An arginine on a loop of small ribosomal subunit protein uS4 from Oleidesulfovibrio alaskensis stood out in this site, with three aromatic side chains and a glutamate of a 93-residue helical minibinder gathered around it. All structures and binding verdicts here came from prediction, not measurement.

Target: MAKYNDSKCRICRREGGKLFLKGDRCYTDKCAFDRRPYAPGQHGRARKKNSDYAVQLREKQKVRRMYGLLEKQFHSYFVKADMSKGVTGSNLLSILERRLDNVIYRLGFANSRSQARQMVRHGIFTVNGRKATIPSIQVKVGDVIEVREKNRKMPVIAEAQEVIARRGCPSWLEADGPNFRGVVKALPQREDIQFPMSEQLIVELYSK

Starting binder: GIEEVEAEFKEVEDEFLETNGPGATLYEVNARDYAKYFSGDEDDPEYEEAKAEYEEFEKNRPSDEAWDEFYKKIDELEAKMDKLLEEAEEESQ

Folding the sequences together gives this model.
């Protein structure tokens, strides 16, 4: 039974962007965000009192929840991104996109990142022919992700494949749904992440 | 307030890690890069180390019941945080 009929869509409206928390429904005209694509009360008249902290925190929560992560792990990804060459915000988003659970979702083998995570834990997938049970595995260029043969008839995968057929797969991944396979073609770039987000606010939050 | 809920998240996560050891690190710290096992050359000295670390995770995986209990606590804290963020948004209007 659906516990949060419109609560996740309320989160999308509050954050000012579509977070795809309901998976397949976010691609239909039943999505409340598509009907009201702006947050109520964002007019500047009474909002001049927003603290920098609250704005930065809200942006961090938005991104963390989109990828389904807990704070400690999300912060550890920030530390890694900040230590790496390049733009910290872009590095952070690349690390998030390269998680196996996210890749499973992007390839259309699960209806949500949460579902993908649970499926990975249960050993439904391989990476380069080896059973992979850790959702946080960072994929690399050339990695081949497959649904294990004994799991290819799961209804959830067929459902996710129908959605992906309409929406497509990010360009840094090559999906081969009929063969239950995907290949990492490139590393994700900031331009490959089309969801509007101000990753600089997250950098500022953690840099105090 | 928000800071109190953030501290509760940290306590719940820390407790889960202490109770469940290496198998729980999937969600807390970038797990050791297992790329040398999944994408690496079997002749690379780091391959055997990565494989051994992965196999240790598998031996020590938290039970399904431990994961269910953990996420029940997390879901409650997420609901508290959502309420606090809604209240902060209303105050800023």
């Amino acid at each position: 039974m659906a516990k949060y009929n419109d609560s996740k869509c309320r989160i999308c409206r509050r954050e000012g962007g579509k977070l795809f928390l309901k998976g397949d429904r976010c691609y239909t005209d039943k999505c409340a965000f598509d009907r009201r694509p702006y947050a109520p009360g964002q007019h500047g008249r009474a909002r001049k009192k927003n603290s920098d902290y609250a704005v930065q925190l809200r942006e961090k929560q938005k991104v963390r929840r989109m990828y389904g992560l807990l704070e400690k792990q999300f912060h550890s990804y920030f530390v890694k991104a900040d230590m790496s060459k390049g733009v910290t915000g872009s590095n952070l988003l690349s690390i998030l996109e390269r998680r196996l659970d996210n890749v499973i979702y992007r390839l259309g083998f699960a209806n949500s990142r949460s579902q993908a995570r649970q499926m990975v834990r249960h050993g439904i997938f391989t990476v380069n022919g080896r059973k992979a049970t850790i959702p946080s595995i960072q994929v690399k260029v050339g990695d081949v992700i497959e649904v294990r043969e004994k799991n290819r008839k799961m209804p959830v995968i067929a459902e996710a494949q129908e959605v992906i057929a309409r929406r497509g797969c990010p360009s840094w991944l090559e999906a081969d749904g009929p063969n239950f396979r995907g290949v990492v073609k490139a590393l994700p770039q900031r331009e490959d992440i089309q969801f509007p987000m101000s990753e600089q606010l997250i950098v500022e939050l953690y840099s105090k | 307030g928000i800071e109190e809920v953030e501290a509760e998240f940290k306590e719940v996560e820390d407790e889960f890690l202490e109770t469940n050891g290496p198998g729980a690190t999937l969600y807390e710290v970038n797990a050791r890069d297992y790329a040398k096992y999944f994408s690496g050359d079997e002749d690379d000295p780091e391959y055997e180390e990565a494989k051994a670390e992965y196999e240790e995770f598998e031996k020590n995986r938290p039970s399904d019941e431990a994961w269910d209990e953990f996420y029940k606590k997390i879901d409650e804290l997420e609901a508290k945080m959502d309420k606090l963020l809604e209240e902060a948004e209303e105050e800023s209007q």

That arginine was the target's Arg130. Each step altered the template, meaning the best design so far, which was replaced only when a variant scored above it.

The first step, glutamate in place of Asp14 and threonine in place of Gln93, scored level with the template. Position 14, in helix 1, lost its salt bridge to target Lys72, while the terminal threonine gained a hydrogen bond to target Lys48, perhaps an even trade.

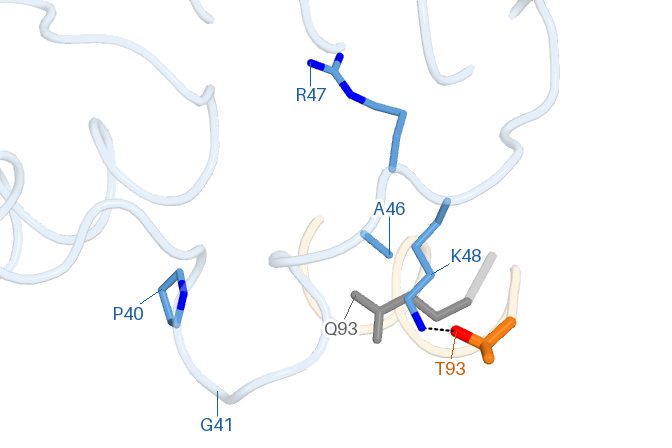
Threonine (orange) in place of Gln93 (gray), with target residues including Arg47 and Lys48 in blue. The close-ups each come from a single predicted structure, whose polar contacts are dashed; the description keeps to bonds found in a majority of the models.

Leucine in place of Gly40 and alanine in place of Ser92 had a neutral predicted effect. Leu40, in a loop, and Ala92, ending helix 4, made backbone hydrogen bonds to target Arg130 and His43 respectively, but binder Glu42 lost its salt bridge to Arg130.

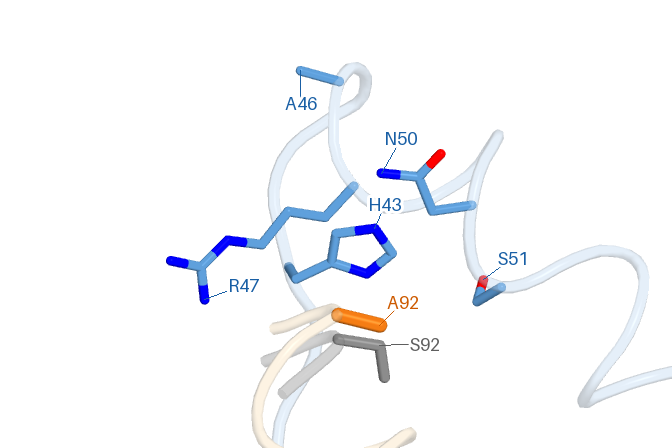
Alanine in place of Ser92, near target His43, Arg47 and Ser51.

Phenylalanine in place of Tyr27, with methionine in place of Glu58, scored far below the template. Tyr27 in helix 2 had rested against target Pro135, and Glu58 in helix 3 had hydrogen-bonded to target Thr133. The variant could not be placed reliably, so the cause stayed unclear.

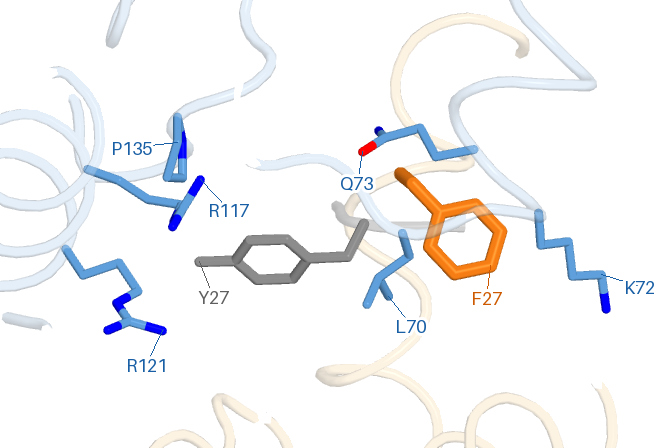
Phenylalanine in place of Tyr27, with target Leu70, Arg121 and Pro135.

Alanine in place of Val29 and methionine in place of Ile74 left predicted binding about the same. Position 29 in helix 2 only grazed the target either way. In helix 4, position 74 left target Leu70 as the binder shifted, apparently a tolerable loss.

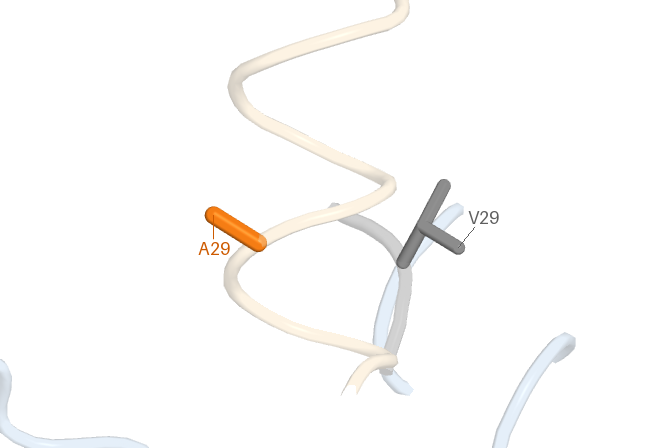
Alanine in place of Val29, with the old binder overlaid on the new pose.

Glutamine in place of Tyr54 and leucine in place of Arg61 gave a poorer predicted binder. From helix 3, the tyrosine had hydrogen-bonded to target Lys131 and Thr133 and lain against Ile134, while the loop arginine had bonded to the backbone of target Arg121. Both replacements hardly reached the target, probably loosening this region.

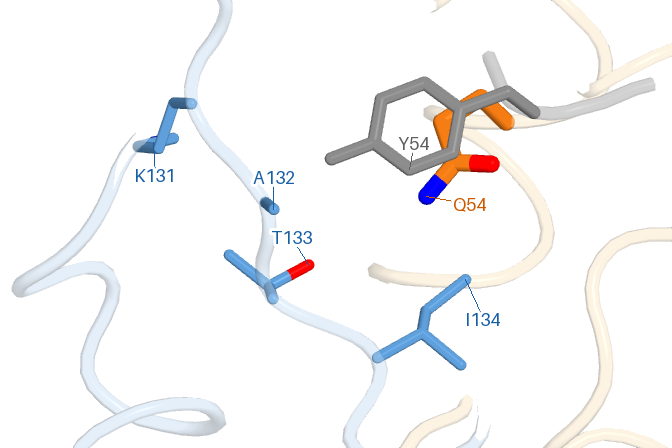
Glutamine in place of Tyr54, beside target Lys131, Thr133 and Ile134.

With glutamine in place of Asp82 and lysine in place of Glu86, the predicted effect was negative. The salt bridge from position 82 to target Arg65 became a hydrogen bond, the binder moved, and its Glu78 lost a bridge to Arg65 too. Making helix 4 less acidic probably suited this arginine-rich surface poorly.

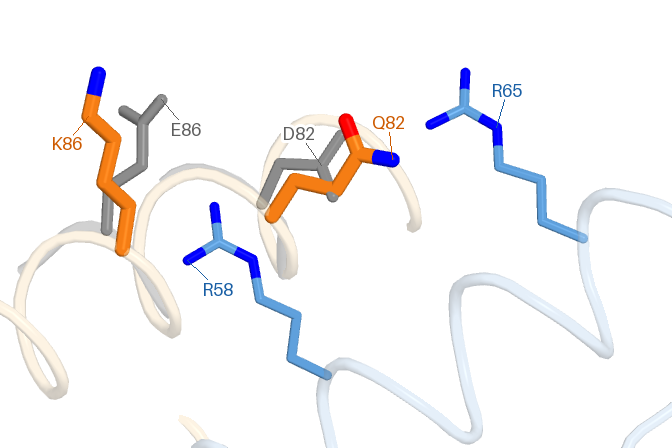
Glutamine in place of Asp82 and lysine in place of Glu86, near target Arg58 and Arg65, with the old binder overlaid.

Glutamine in place of both Leu17 and Glu42 made little predicted difference. Helix 1 lost the leucine's packing on target Lys72, and the loop lost its salt bridge to target Arg130. New contacts between binder Tyr27 and Lys72 may have compensated.

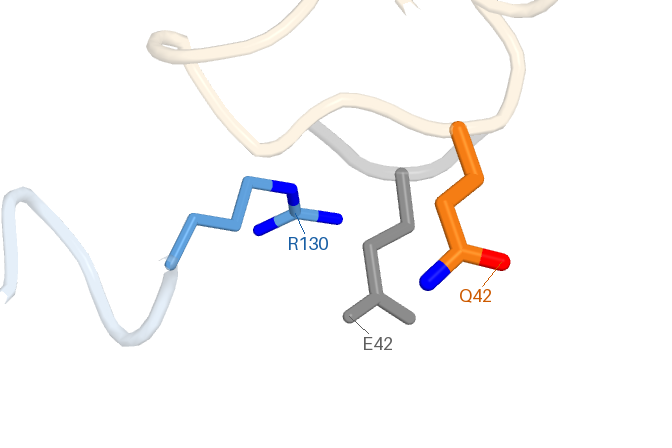
Glutamine in place of Glu42, beside target Arg130.

Methionine in place of Glu13 and threonine in place of Glu28 produced a far poorer predicted binder. Glu13 in helix 1 had hydrogen-bonded to the backbone of target Glu71 and Lys72, a role methionine fills poorly. Glu28 in helix 2 had contacted target Lys72 and Gln73. No dependable pose emerged, and either substitution could have been responsible.

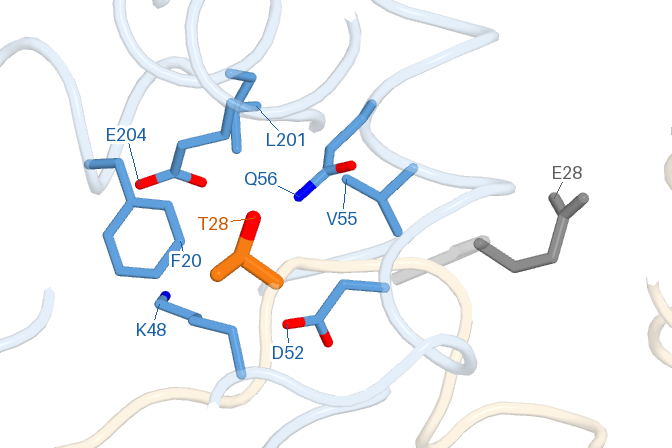
Threonine in place of Glu28, with the old binder overlaid and target Phe20, Asp52 and Gln56 among the residues drawn.

Leucine in place of Gly40, now with aspartate in place of Glu78, scored far above the template, and both were carried forward. The shorter acid in helix 4 kept the salt bridges to target Arg64 and Arg65, nestled against Arg65 and added a hydrogen bond to target Gln61. Leu40 again bonded through its backbone to target Arg130. Its earlier neutral pairing hinted that the aspartate's fit mattered more, though neither was tested alone.

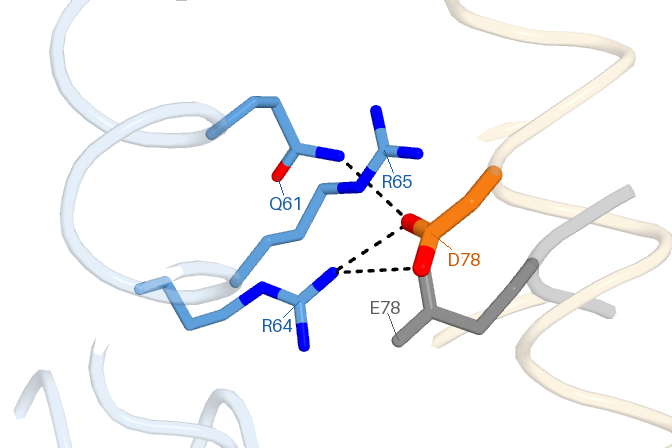
Aspartate in place of Glu78, among target Gln61, Arg64 and Arg65.

Asparagine in place of Tyr54 and tryptophan in place of Leu85 had a negative predicted effect. Asparagine lost the tyrosine's hydrogen bonds to target Thr133 and only brushed Ile134, suggesting again that an amide was too short here. The tryptophan, in helix 4, kept target Ala54 and Arg58 but exchanged Leu57 for Arg14.

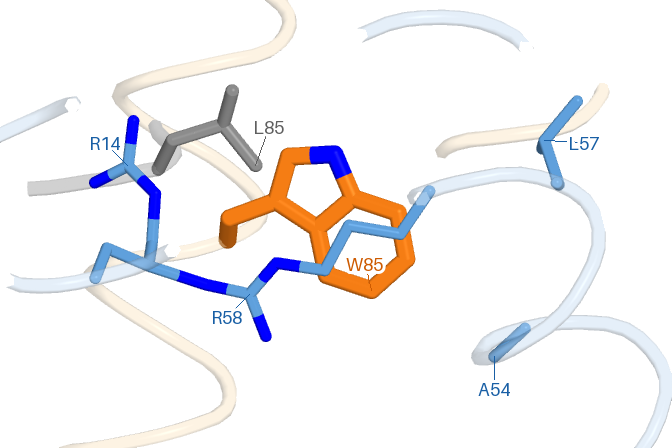
Tryptophan in place of Leu85, with target Arg14, Ala54, Leu57 and Arg58.

Tyrosine in place of Phe38 and tryptophan in place of Gln93 probably scored below the template. The helix 2 ring stayed among target Val127, Arg130, Ala132 and Ile137, and the previously free terminus gained contacts around target Pro40. However, the binder shifted and lost some packing on target Leu70, Lys72 and Pro135, which may have outweighed the gains.

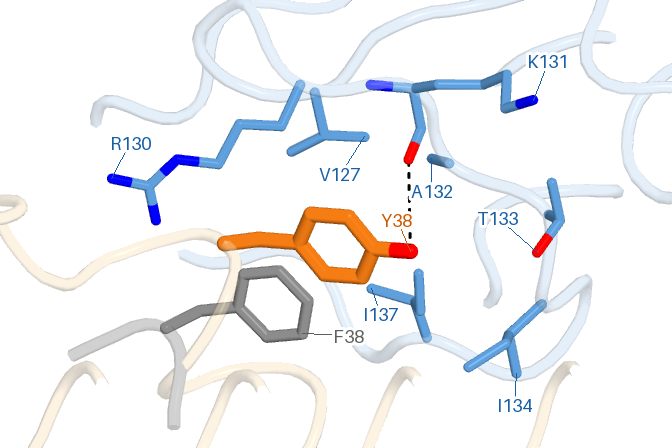
Tyrosine in place of Phe38, among target Val127, Arg130, Ala132 and Ile137.

For valine in place of Glu6 and leucine in place of Arg61, the predicted effect was neutral. Helix 1 lost a hydrogen bond to target Tyr53, and position 61 traded bonds to target Arg121 and Thr133 for nonpolar contact with Ile134. This tolerance of Leu61 suggested that losing Tyr54 had been the costlier half of their earlier pairing.

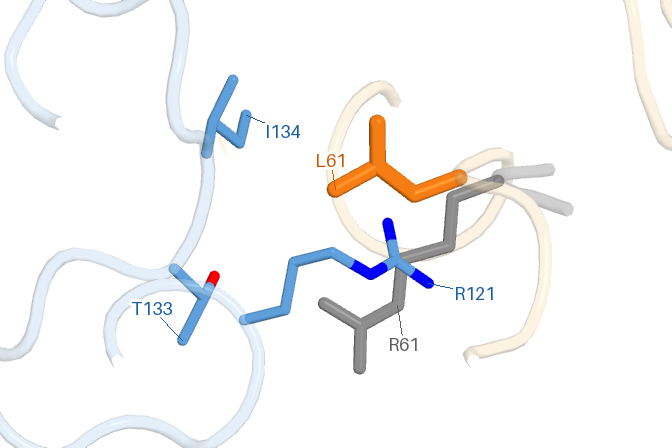
Leucine in place of Arg61, near target Arg121, Thr133 and Ile134.

Isoleucine in place of Phe70 and aspartate in place of Glu86, both in helix 4, made a better predicted binder, which became the template. Isoleucine lay against target Leu70 as phenylalanine had. Where Glu86 had lacked a stable partner, Asp86 formed salt bridges with target Arg14 and Arg58. A better-placed charge was a plausible explanation, but the isoleucine may have contributed.

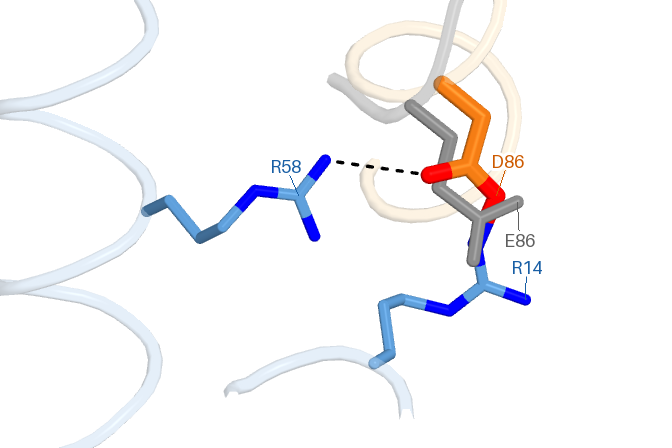
Aspartate in place of Glu86, near target Arg14 and Arg58, with the old binder overlaid.

Glutamine in place of Asp82, this time with tyrosine in place of Leu85, had a strongly negative predicted effect. Salt bridges to target Arg14 and Arg65 vanished and the pose changed, although the tyrosine added hydrogen bonds to the backbone of target Ala54 and Arg58. Lost charge, added bulk or both could explain the drop.

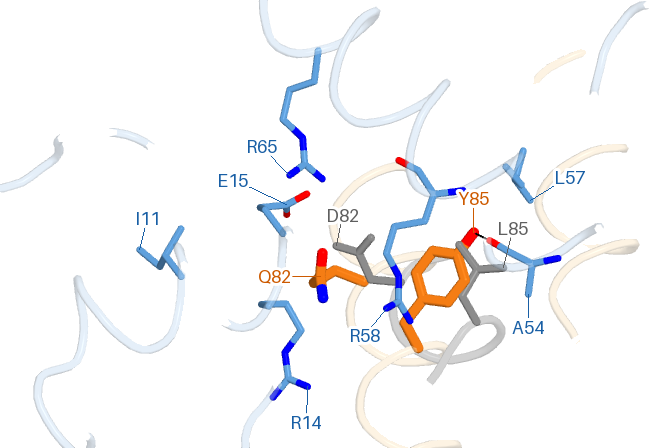
Tyrosine in place of Leu85 and glutamine in place of Asp82, with target Arg14, Ala54, Arg58 and Arg65.

Tryptophan in place of Leu17 and tyrosine in place of Phe38 scored on a par with the template. The tryptophan spread from target Lys72 onto Leu70 and Gln73, and the tyrosine kept most of the phenylalanine's contacts. Binder Asp14 lost its salt bridge to Lys72, possibly offsetting the broader packing.

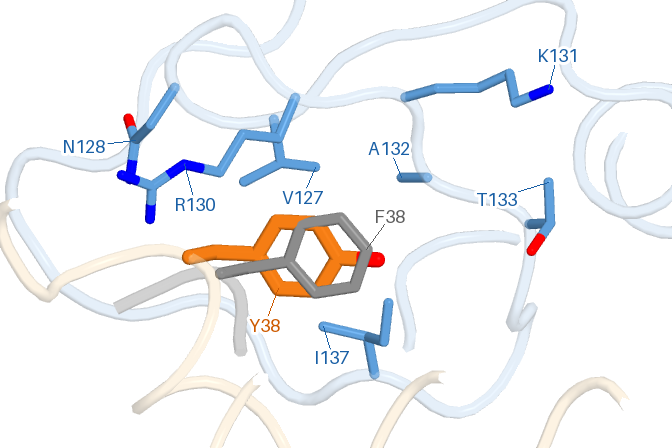
Tyrosine in place of Phe38, with target Val127, Asn128, Arg130 and Ile137.

With aspartate in place of Leu17 and alanine in place of Ser92, the predicted effect was positive, and both were kept. Position 17 went from leaning on target Lys72 to forming a salt bridge with it, while position 92 gave up its contacts with target Lys49. Variants with glutamine or tryptophan at 17 had been neutral, so charge was a likely, though unisolated, contributor.

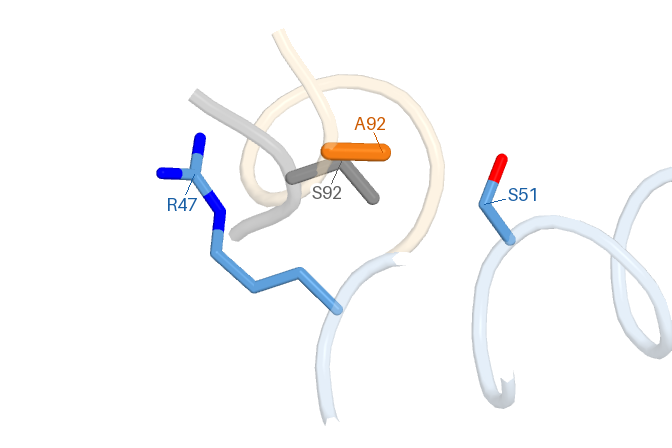
Alanine in place of Ser92, near target Arg47 and Ser51, with the old binder overlaid.

This last variant was the best overall and a far better predicted binder than the start, carrying Asp17, Leu40, Ile70, Asp78, Asp86 and Ala92.

Final binder: GIEEVEAEFKEVEDEFDETNGPGATLYEVNARDYAKYFSLDEDDPEYEEAKAEYEEFEKNRPSDEAWDEIYKKIDELDAKMDKLLDEAEEEAQ

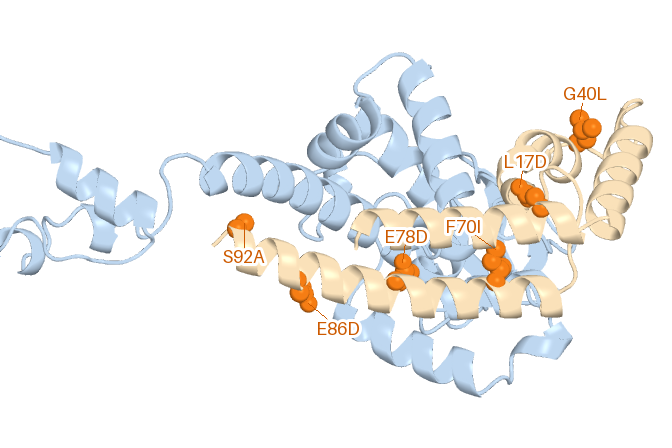
The final complex, with the target pale blue, the binder pale orange and side chains that differ from the start as orange spheres.

The predictions favored well-placed acids against this basic target. On binder helix 4, aspartates at 78, 82 and 86 faced target Arg64, Arg65 and Arg58. On helix 1, Glu13 held the target backbone while Asp14 and Asp17 paired with target Lys72. Two improvements included shortening glutamate to aspartate, so length appeared to matter alongside charge. The favored designs also kept aromatic residues at binder positions 38 and 54, phenylalanine beside target Arg130 and tyrosine on target Thr133 and Ile134, with a nonpolar side chain at 70 and leucine at 85.

The changes to avoid, all judged in pairs, were neutralizing binder Asp82, putting lysine at 86, shrinking Tyr54 to an amide and placing a large aromatic at 85. The predictions also favored leaving Glu13, Tyr27, Glu28 and Glu58 alone, since both steps that altered them left the binder without a reliable pose.